# Nanobody substitutions at an interface with ribosomal protein uL18

The target was the bacterial large ribosomal subunit protein uL18.

Target sequence: MKSSKFLARKRRGLKAKYVIKQTNKPRLVVFRSISHIYCQVVQPSSKGDVVIAQASTVEKDLRSKLEGSKVEQAKAIGKLIAERTLNGKVSEIAFDRNGFNYHGRIKALADAAREAGLNF

Starting nanobody, numbered sequentially along the chain: QVQLVESGGGLVQAGGSLRLSCAASGFTFPINLMNWFRRAPGKEREFVAAIDWNTGDTFYTDSVQGRFTISRDHAKNTVSLQMNSLRPEDTAVYYCAAEEREGEDLRAYWGQGTRVTVSA

The two are predicted to dock like this:
């Protein structure tokens, strides 16, 4: 891989293909950074993606409650996103690992979200 | 060599607007997230906003939601922060931060910051 344009093109292709296969189904998209984990549940629409729930370790109210390793924090975020998504009357989603491998913080978030009631 | 150069800071009255810009160069691997952080006098550096470089998905801290907009320009390798309805508590040095991604490995780089002062 030699340039960011090549990787950006590859990601755009994968995103478009994935969205087509998941038409009208909300997606739980996860973004991992060095210090934080973010997620959103987005619903495709004719006007673009609509965020129906989100959760992240950067939320001010969560900092005093988040404890333990980054994996443990990812579990807390998974539970929270599931609760918020269910409160929005959505239970069936497609999981989008956003190019990260399914392990560590990504897996922990997904497992916790599933345990809390999201179907995927 | 990775370089992040912020610009656009200055003095502005409460209720006013500023647009910060960050020019990024020197990356060997694709950018994962571009971020803005800020440090108010006597405070720890805090997260303000992030954008996924590939997908354009955005994340904000609660206190700036609806007032600040992060955006990116792939052609110029820049990230911007449009700051509207500014308040004195937004006074801080604003830092651009970028995350370079090689597979599962992330590396963070920081700019030197641009000062924003919001007067009552």
């Amino acid at each position: 891989m030699k340039s960011s344009k090549f990787l950006a093109r590859k990601r755009r292709g994968l995103k478009a293909k994935y969205v087509i296969k998941q038409t009208n189904k909300p997606r739980l998209v996860v973004f991992r950074s060095i210090s934080h984990i973010y997620c959103q549940v987005v619903q495709p629409s004719s006007k673009g993606d609509v965020v129906i729930a989100q959760a992240s370790t950067v939320e001010k109210d969560l900092r005093s409650k988040l404890e333990g390793s980054k994996v443990e924090q990812a579990k807390a975020i998974g539970k929270l996103i599931a609760e918020r998504t269910l409160n929005g009357k959505v239970s069936e989603i497609a999981f989008d690992r956003n190019g990260f491998n399914y392990h560590g913080r990504i897996k922990a978030l997904a497992d916790a979200a599933r345990e809390a009631g999201l179907n995927f | 060599q990775v370089q992040l150069v912020e610009s656009g800071g200055g003095l502005v009255q409460a209720g006013g607007s500023l647009r910060l810009s960050c020019a990024a160069s020197g990356f060997t691997f694709p950018i994962n997230l571009m971020n803005w952080f800020r440090r108010a006098p006597g405070k720890e550096r805090e997260f303000v906003a992030a954008i996924d470089w590939n997908t354009g998905d955005t994340f904000y801290t609660d206190s700036v939601q609806g007032r600040f907009t992060i955006s990116r320009d792939h052609a110029k390798n820049t990230v911007s922060l449009q700051m509207n309805s500014l308040r004195p508590e937004d006074t801080a040095v604003y830092y651009c931060a970028a995350e370079e991604r090689e597979g599962e490995d992330l590396r963070a780089y920081w700019g030197q910051g641009t000062r924003v002062t919001v007067s009552a």

Binding was never measured, and all structures and outcomes described here are computational predictions.

## The CDR2 loop

The F59I substitution in CDR2 worsened predicted binding. Neither the starting design nor this variant could be placed on the target with confidence, so no contact explained the difference. The starting design remained the reference, the design against which the next variant was judged.

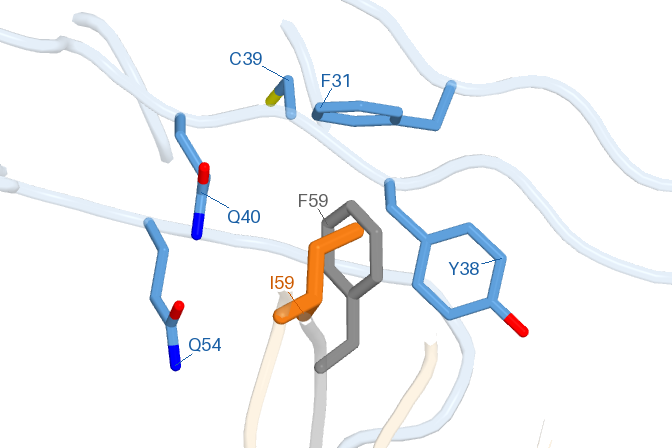
The F59I site with target Phe31, Tyr38 and Gln40, showing the old side chain in gray, the new one in orange and target residues in blue. In every panel, a dashed line is a polar contact in that particular model; a bond that most other predictions lack is treated as absent in the text.

Against the target, the D57F form was predicted to perform better than the reference. The complex now had a well-defined arrangement, in which Phe57 of CDR2 lay against target Val29 and Phe31. This hydrophobic patch probably accommodated an aromatic ring more readily than a carboxylate, which is costly to remove from water. The variant became the reference.

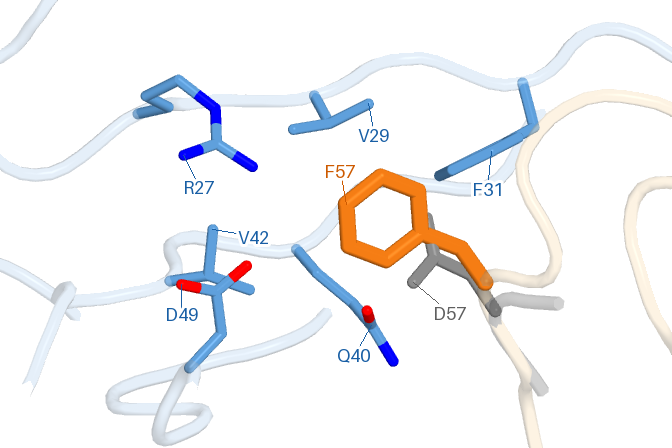
The D57F site with target Val29, Phe31 and Val42.

T55R, also in CDR2, strengthened modelled binding and was carried forward. Threonine had only grazed target Phe31 and Asn98, whereas the longer arginine formed a salt bridge with target Asp96 and a hydrogen bond to Asn98. These gains apparently outweighed the approach of its positive charge to target Arg27.

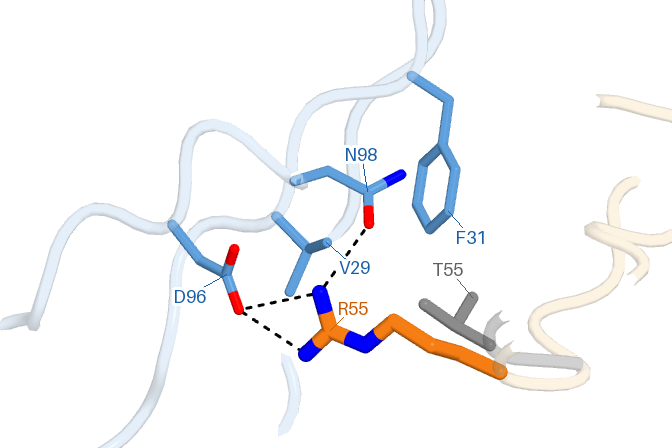
The T55R site with target Phe31, Asp96 and Asn98.

## CDR3 and its neighbouring loops

The CDR3 variant E104D/D105E gained predicted affinity and became the reference. Asp104 gave up the salt bridge from Glu104 to target Arg32, but kept the backbone hydrogen bond to that residue and the contacts with target Asn101. It also added hydrogen bonds to the side chains of target Asn101 and His103. Position 105 made no persistent contact in either form. A better fit of the shorter acid at 104 was therefore the likelier explanation, although the substitutions were not tested separately.

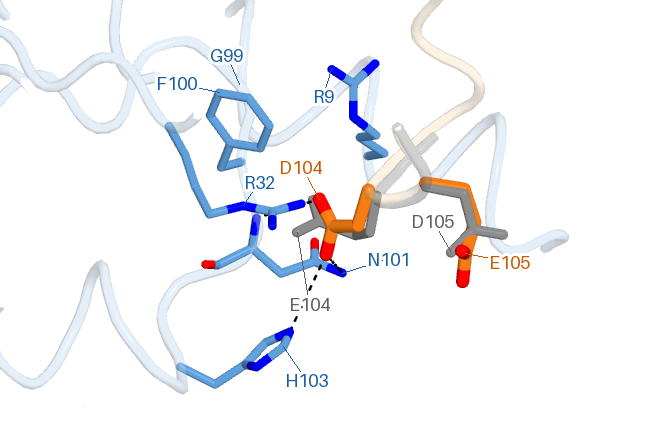
The E104D/D105E sites in superposed binders, with target Arg32, Asn101 and His103.

For D52N/D104G, spanning CDR2 and CDR3, the computed consequence was far weaker binding, and the pair was discarded. Position 52 rested against target Phe31 as either residue. Gly104 retained the backbone hydrogen bond to target Arg32 but lost the contacts with Asn101 and His103. That loss, perhaps compounded by the flexibility of glycine, offered an explanation without excluding a cost from D52N.

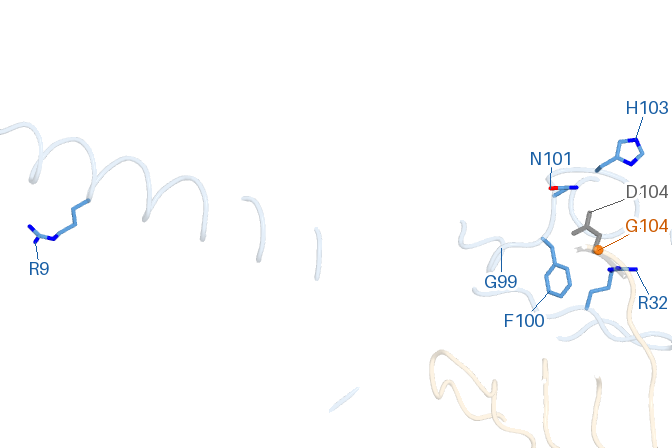
The D104G site with target Arg32, Asn101 and His103.

The L33Y form, altered in CDR1, performed far worse than the reference in the prediction. Leu33 had contacted target Tyr38, while tyrosine met target Phe31 instead, and the neighbouring binder Asn32 lost its hydrogen bond to the backbone of target Arg32. The larger ring may have displaced the loop. Leucine was retained.

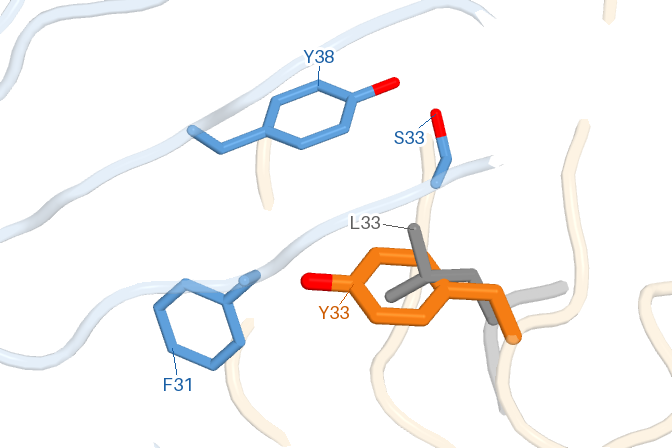
The L33Y site with target Phe31, Ser33 and Tyr38.

E99I in CDR3 greatly weakened predicted binding and was dropped. Glu99 had lain against target Ser33 and hydrogen-bonded to the backbone of Ile34. An isoleucine side chain cannot make that bond, a plausible cause, but the variant's placement was too uncertain for its contacts to be read.

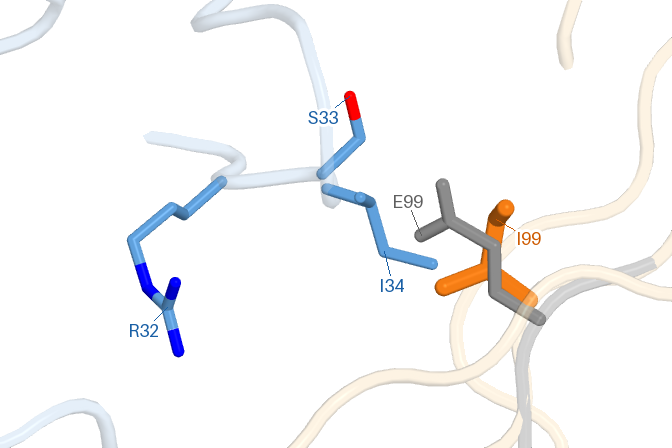
The E99I site in superposed binders, with target Arg32, Ser33 and Ile34.

The R107K variant roughly kept the predicted affinity of the reference and was not adopted. Both basic side chains only brushed target Ile34, suggesting that this CDR3 position contributed little. Elsewhere, binder Asp62 was no longer close to the similarly charged target Asp61, without evident benefit.

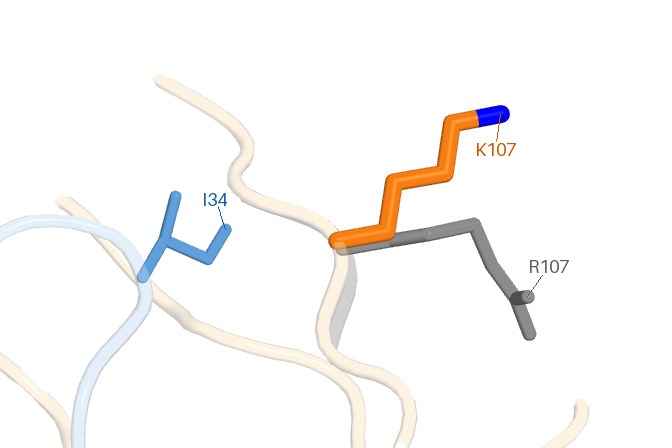
The R107K site with target Ile34.

With R101Y in CDR3, modelled binding worsened sharply, and arginine was kept. Tyrosine preserved the contact with target Phe100 but not the hydrogen bonds from Arg101 to the backbone of target Asn98 and Gly99. Binder Asp104 also lost its bond to the backbone of target Asn101. The site appeared to need the multiple hydrogen-bond donors of arginine as well as its bulk.

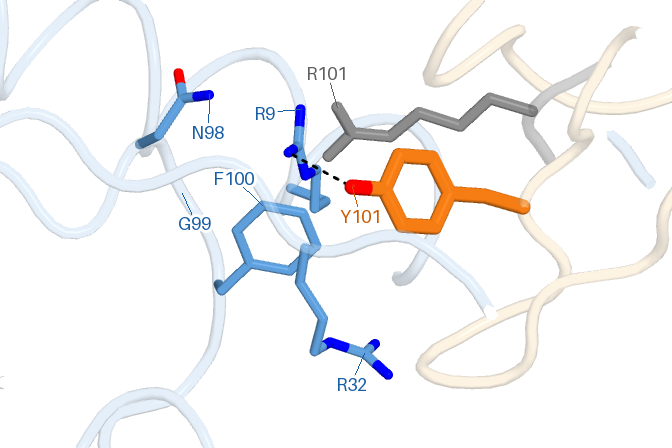
The R101Y site with target Asn98, Gly99 and Phe100.

## The loops facing target Phe31 to Ile34 and Asn98 to His103

The N32Y/F57P form was predicted to outperform the reference, and replaced it. In CDR1, Tyr32 preserved the hydrogen bond to the backbone of target Arg32 and added packing against Arg32 and Phe100. In CDR2, Pro57 still touched target Phe31 but gave up Val29 and Val42. Binder Leu33 also lost contact with target Tyr38, and binder Thr58 lost its backbone hydrogen bond to target Gln40. The new aromatic packing may have outweighed these losses, or proline may have stiffened its loop; neither substitution could be credited alone.

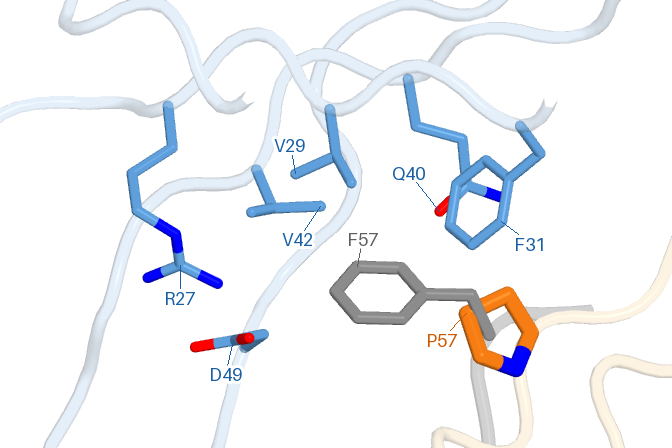
The F57P site with target Val29, Phe31 and Val42.

R101S/L106E in CDR3 severely weakened computed binding and was set aside. In the reference, Arg101 bonded to the target backbone and Leu106 lay across target Arg32, Ser33 and Ile34. The variant had no reliable placement. Serine was probably too short to replace arginine, and glutamate poorly suited to a packing role, but their effects could not be separated.

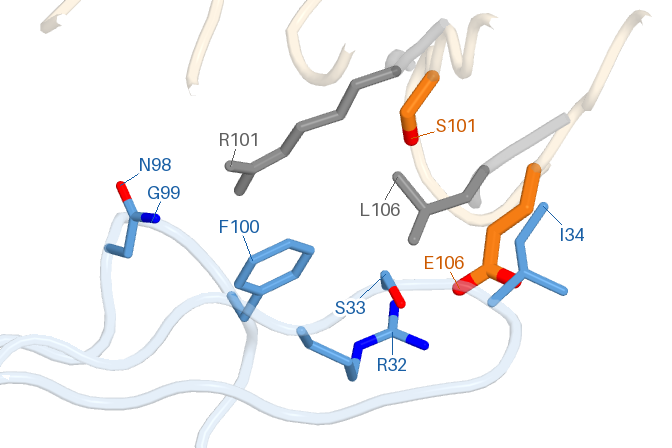
The R101S/L106E sites in superposed binders, with target Arg32 to Ile34 and Asn98 to Phe100.

The single CDR3 variant D104G lost predicted affinity, so aspartate stayed. Glycine again kept only the backbone bond to target Arg32, losing Asn101 and His103. Binder Arg101 also lost its bond to target Gly99, and binder Leu106 exchanged target Arg32 for Phe100. The aspartate side chain thus seemed to help organise the loop. The penalty was smaller than for D52N/D104G, but the reference had changed, so the difference could not be assigned to D52N.

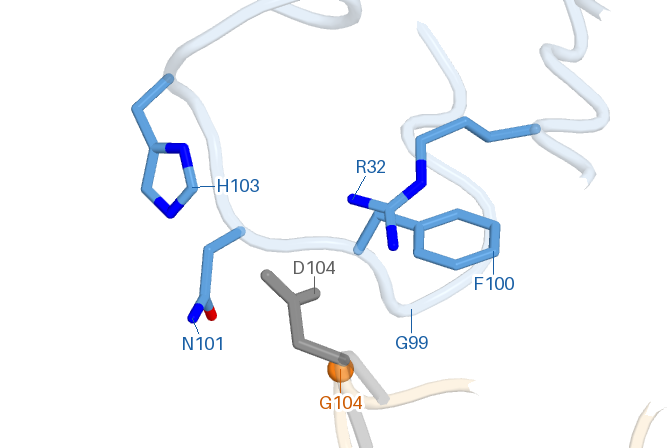
The D104G site with target Arg32, Gly99, Asn101 and His103.

The predicted consequence of R101W in CDR3 was much poorer binding, and the reference stood. Tryptophan packed against target Arg9 and Phe100, and binder Pro30 gained contact with target Phe6. However, the bonds to the backbone of target Asn98 and Gly99 disappeared, and binder Asp104 disengaged from target Arg32 and Asn101. As with tyrosine, aromatic packing apparently could not replace the polar network.

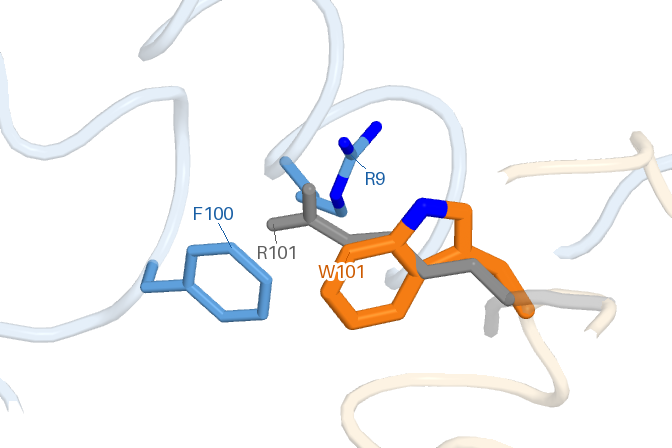
The R101W site in superposed binders, with target Arg9 and Phe100.

The L33F/E99S form, altered in CDR1 and CDR3, fared far worse than the reference in the model and was not kept. Leu33 and Glu99 had both contacted target Ser33, with Glu99 also touching Ile34 and bonding to its backbone. The variant could not be positioned confidently. Either substitution might have been responsible, since an aromatic ring at 33 and removal of the acid at 99 had each been unfavourable before.

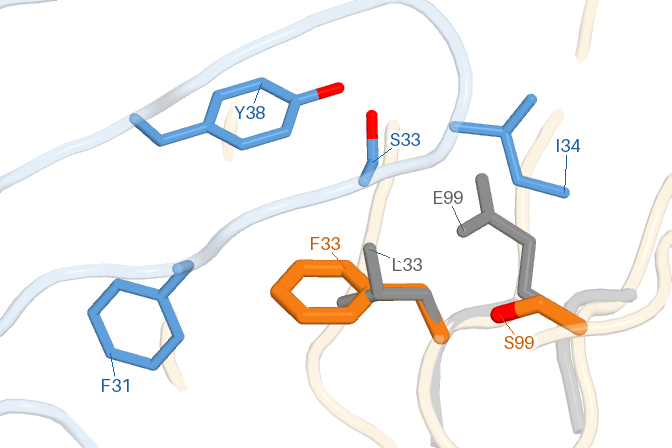
The L33F/E99S sites in superposed binders, with target Phe31, Ser33, Ile34 and Tyr38.

D104L/R107I in CDR3 greatly weakened expected binding and was discarded. Leu104 lay against target Phe100 and Asn101 but lacked the aspartate's hydrogen bonds to Asn101 and His103, and binder Leu106 again shifted from target Arg32 to Phe100. Position 107 remained in marginal contact with target Ile34. The lost hydrogen bonds were the likelier cause, though R107I was not examined alone.

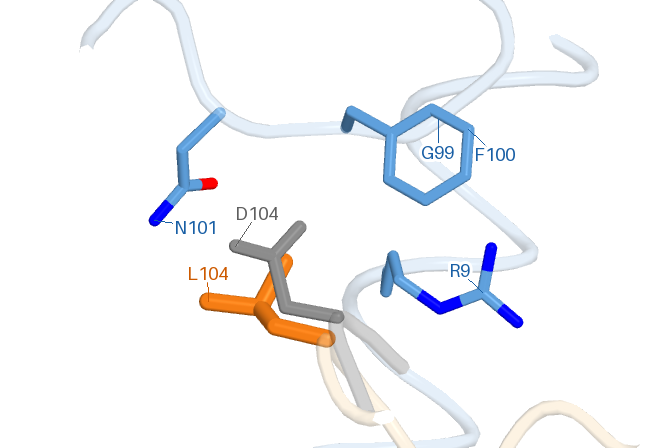
The D104L site in superposed binders, with target Gly99, Phe100 and Asn101.

The A108Y variant retained about the same predicted affinity as the reference and was not carried forward. Where this CDR3 alanine had scarcely reached target Ile34, tyrosine packed against it and hydrogen-bonded to target Ser35. Binder Glu99 gained a bond to target Ser33, and binder Leu106 a contact with target Phe100. The contacts did not explain the absence of a gain.

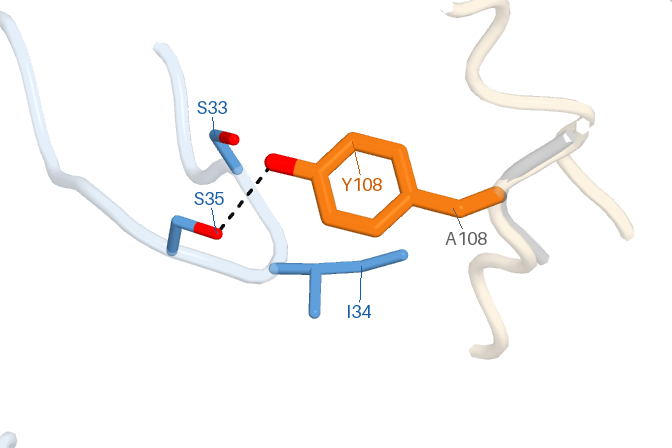
The A108Y site with target Ser33, Ile34 and Ser35.

## The interface as a whole

The best design carried N32Y/T55R/D57P/E104D/D105E relative to the start. It was predicted to bind far better, with a confidently modelled interface.

Final sequence: QVQLVESGGGLVQAGGSLRLSCAASGFTFPIYLMNWFRRAPGKEREFVAAIDWNRGPTFYTDSVQGRFTISRDHAKNTVSLQMNSLRPEDTAVYYCAAEEREGDELRAYWGQGTRVTVSA

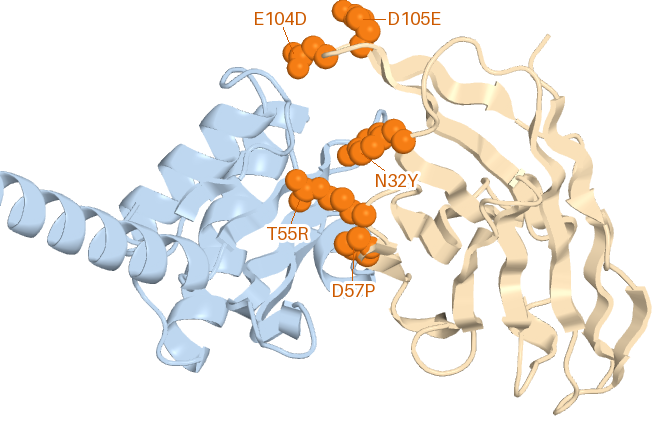
The final complex, with the target in pale blue, the binder in pale orange and side chains that differ from the start as orange spheres.

The predictions favoured a binder that combined specific hydrogen bonds from CDR3 with nonpolar packing. The polar positions were an arginine at 101 for the backbone of target Asn98 and Gly99, a short acid at 104 for target Asn101 and His103, and a glutamate at 99 for the backbone of target Ile34. In CDR2, arginine at 55 paired with target Asp96, while a nonpolar residue at 57 and phenylalanine at 59 covered target Phe31. Binder Tyr32, Leu33 and Leu106 supplied further packing around target Arg32 and Ser33. The framework, which was never varied, contributed Phe47 against target Tyr38 and Val58, and Glu46 in salt bridges with target Lys60 and Arg63.

The predictions disfavoured aromatic rings at binder positions 33 and 101, aspartate at 57, isoleucine at 59, and removal of the acids at 99 and 104. Lysine at 107 and tyrosine at 108 were tolerated without benefit. Above all, they argued against trading the hydrogen bonds of CDR3 for additional hydrophobic contact.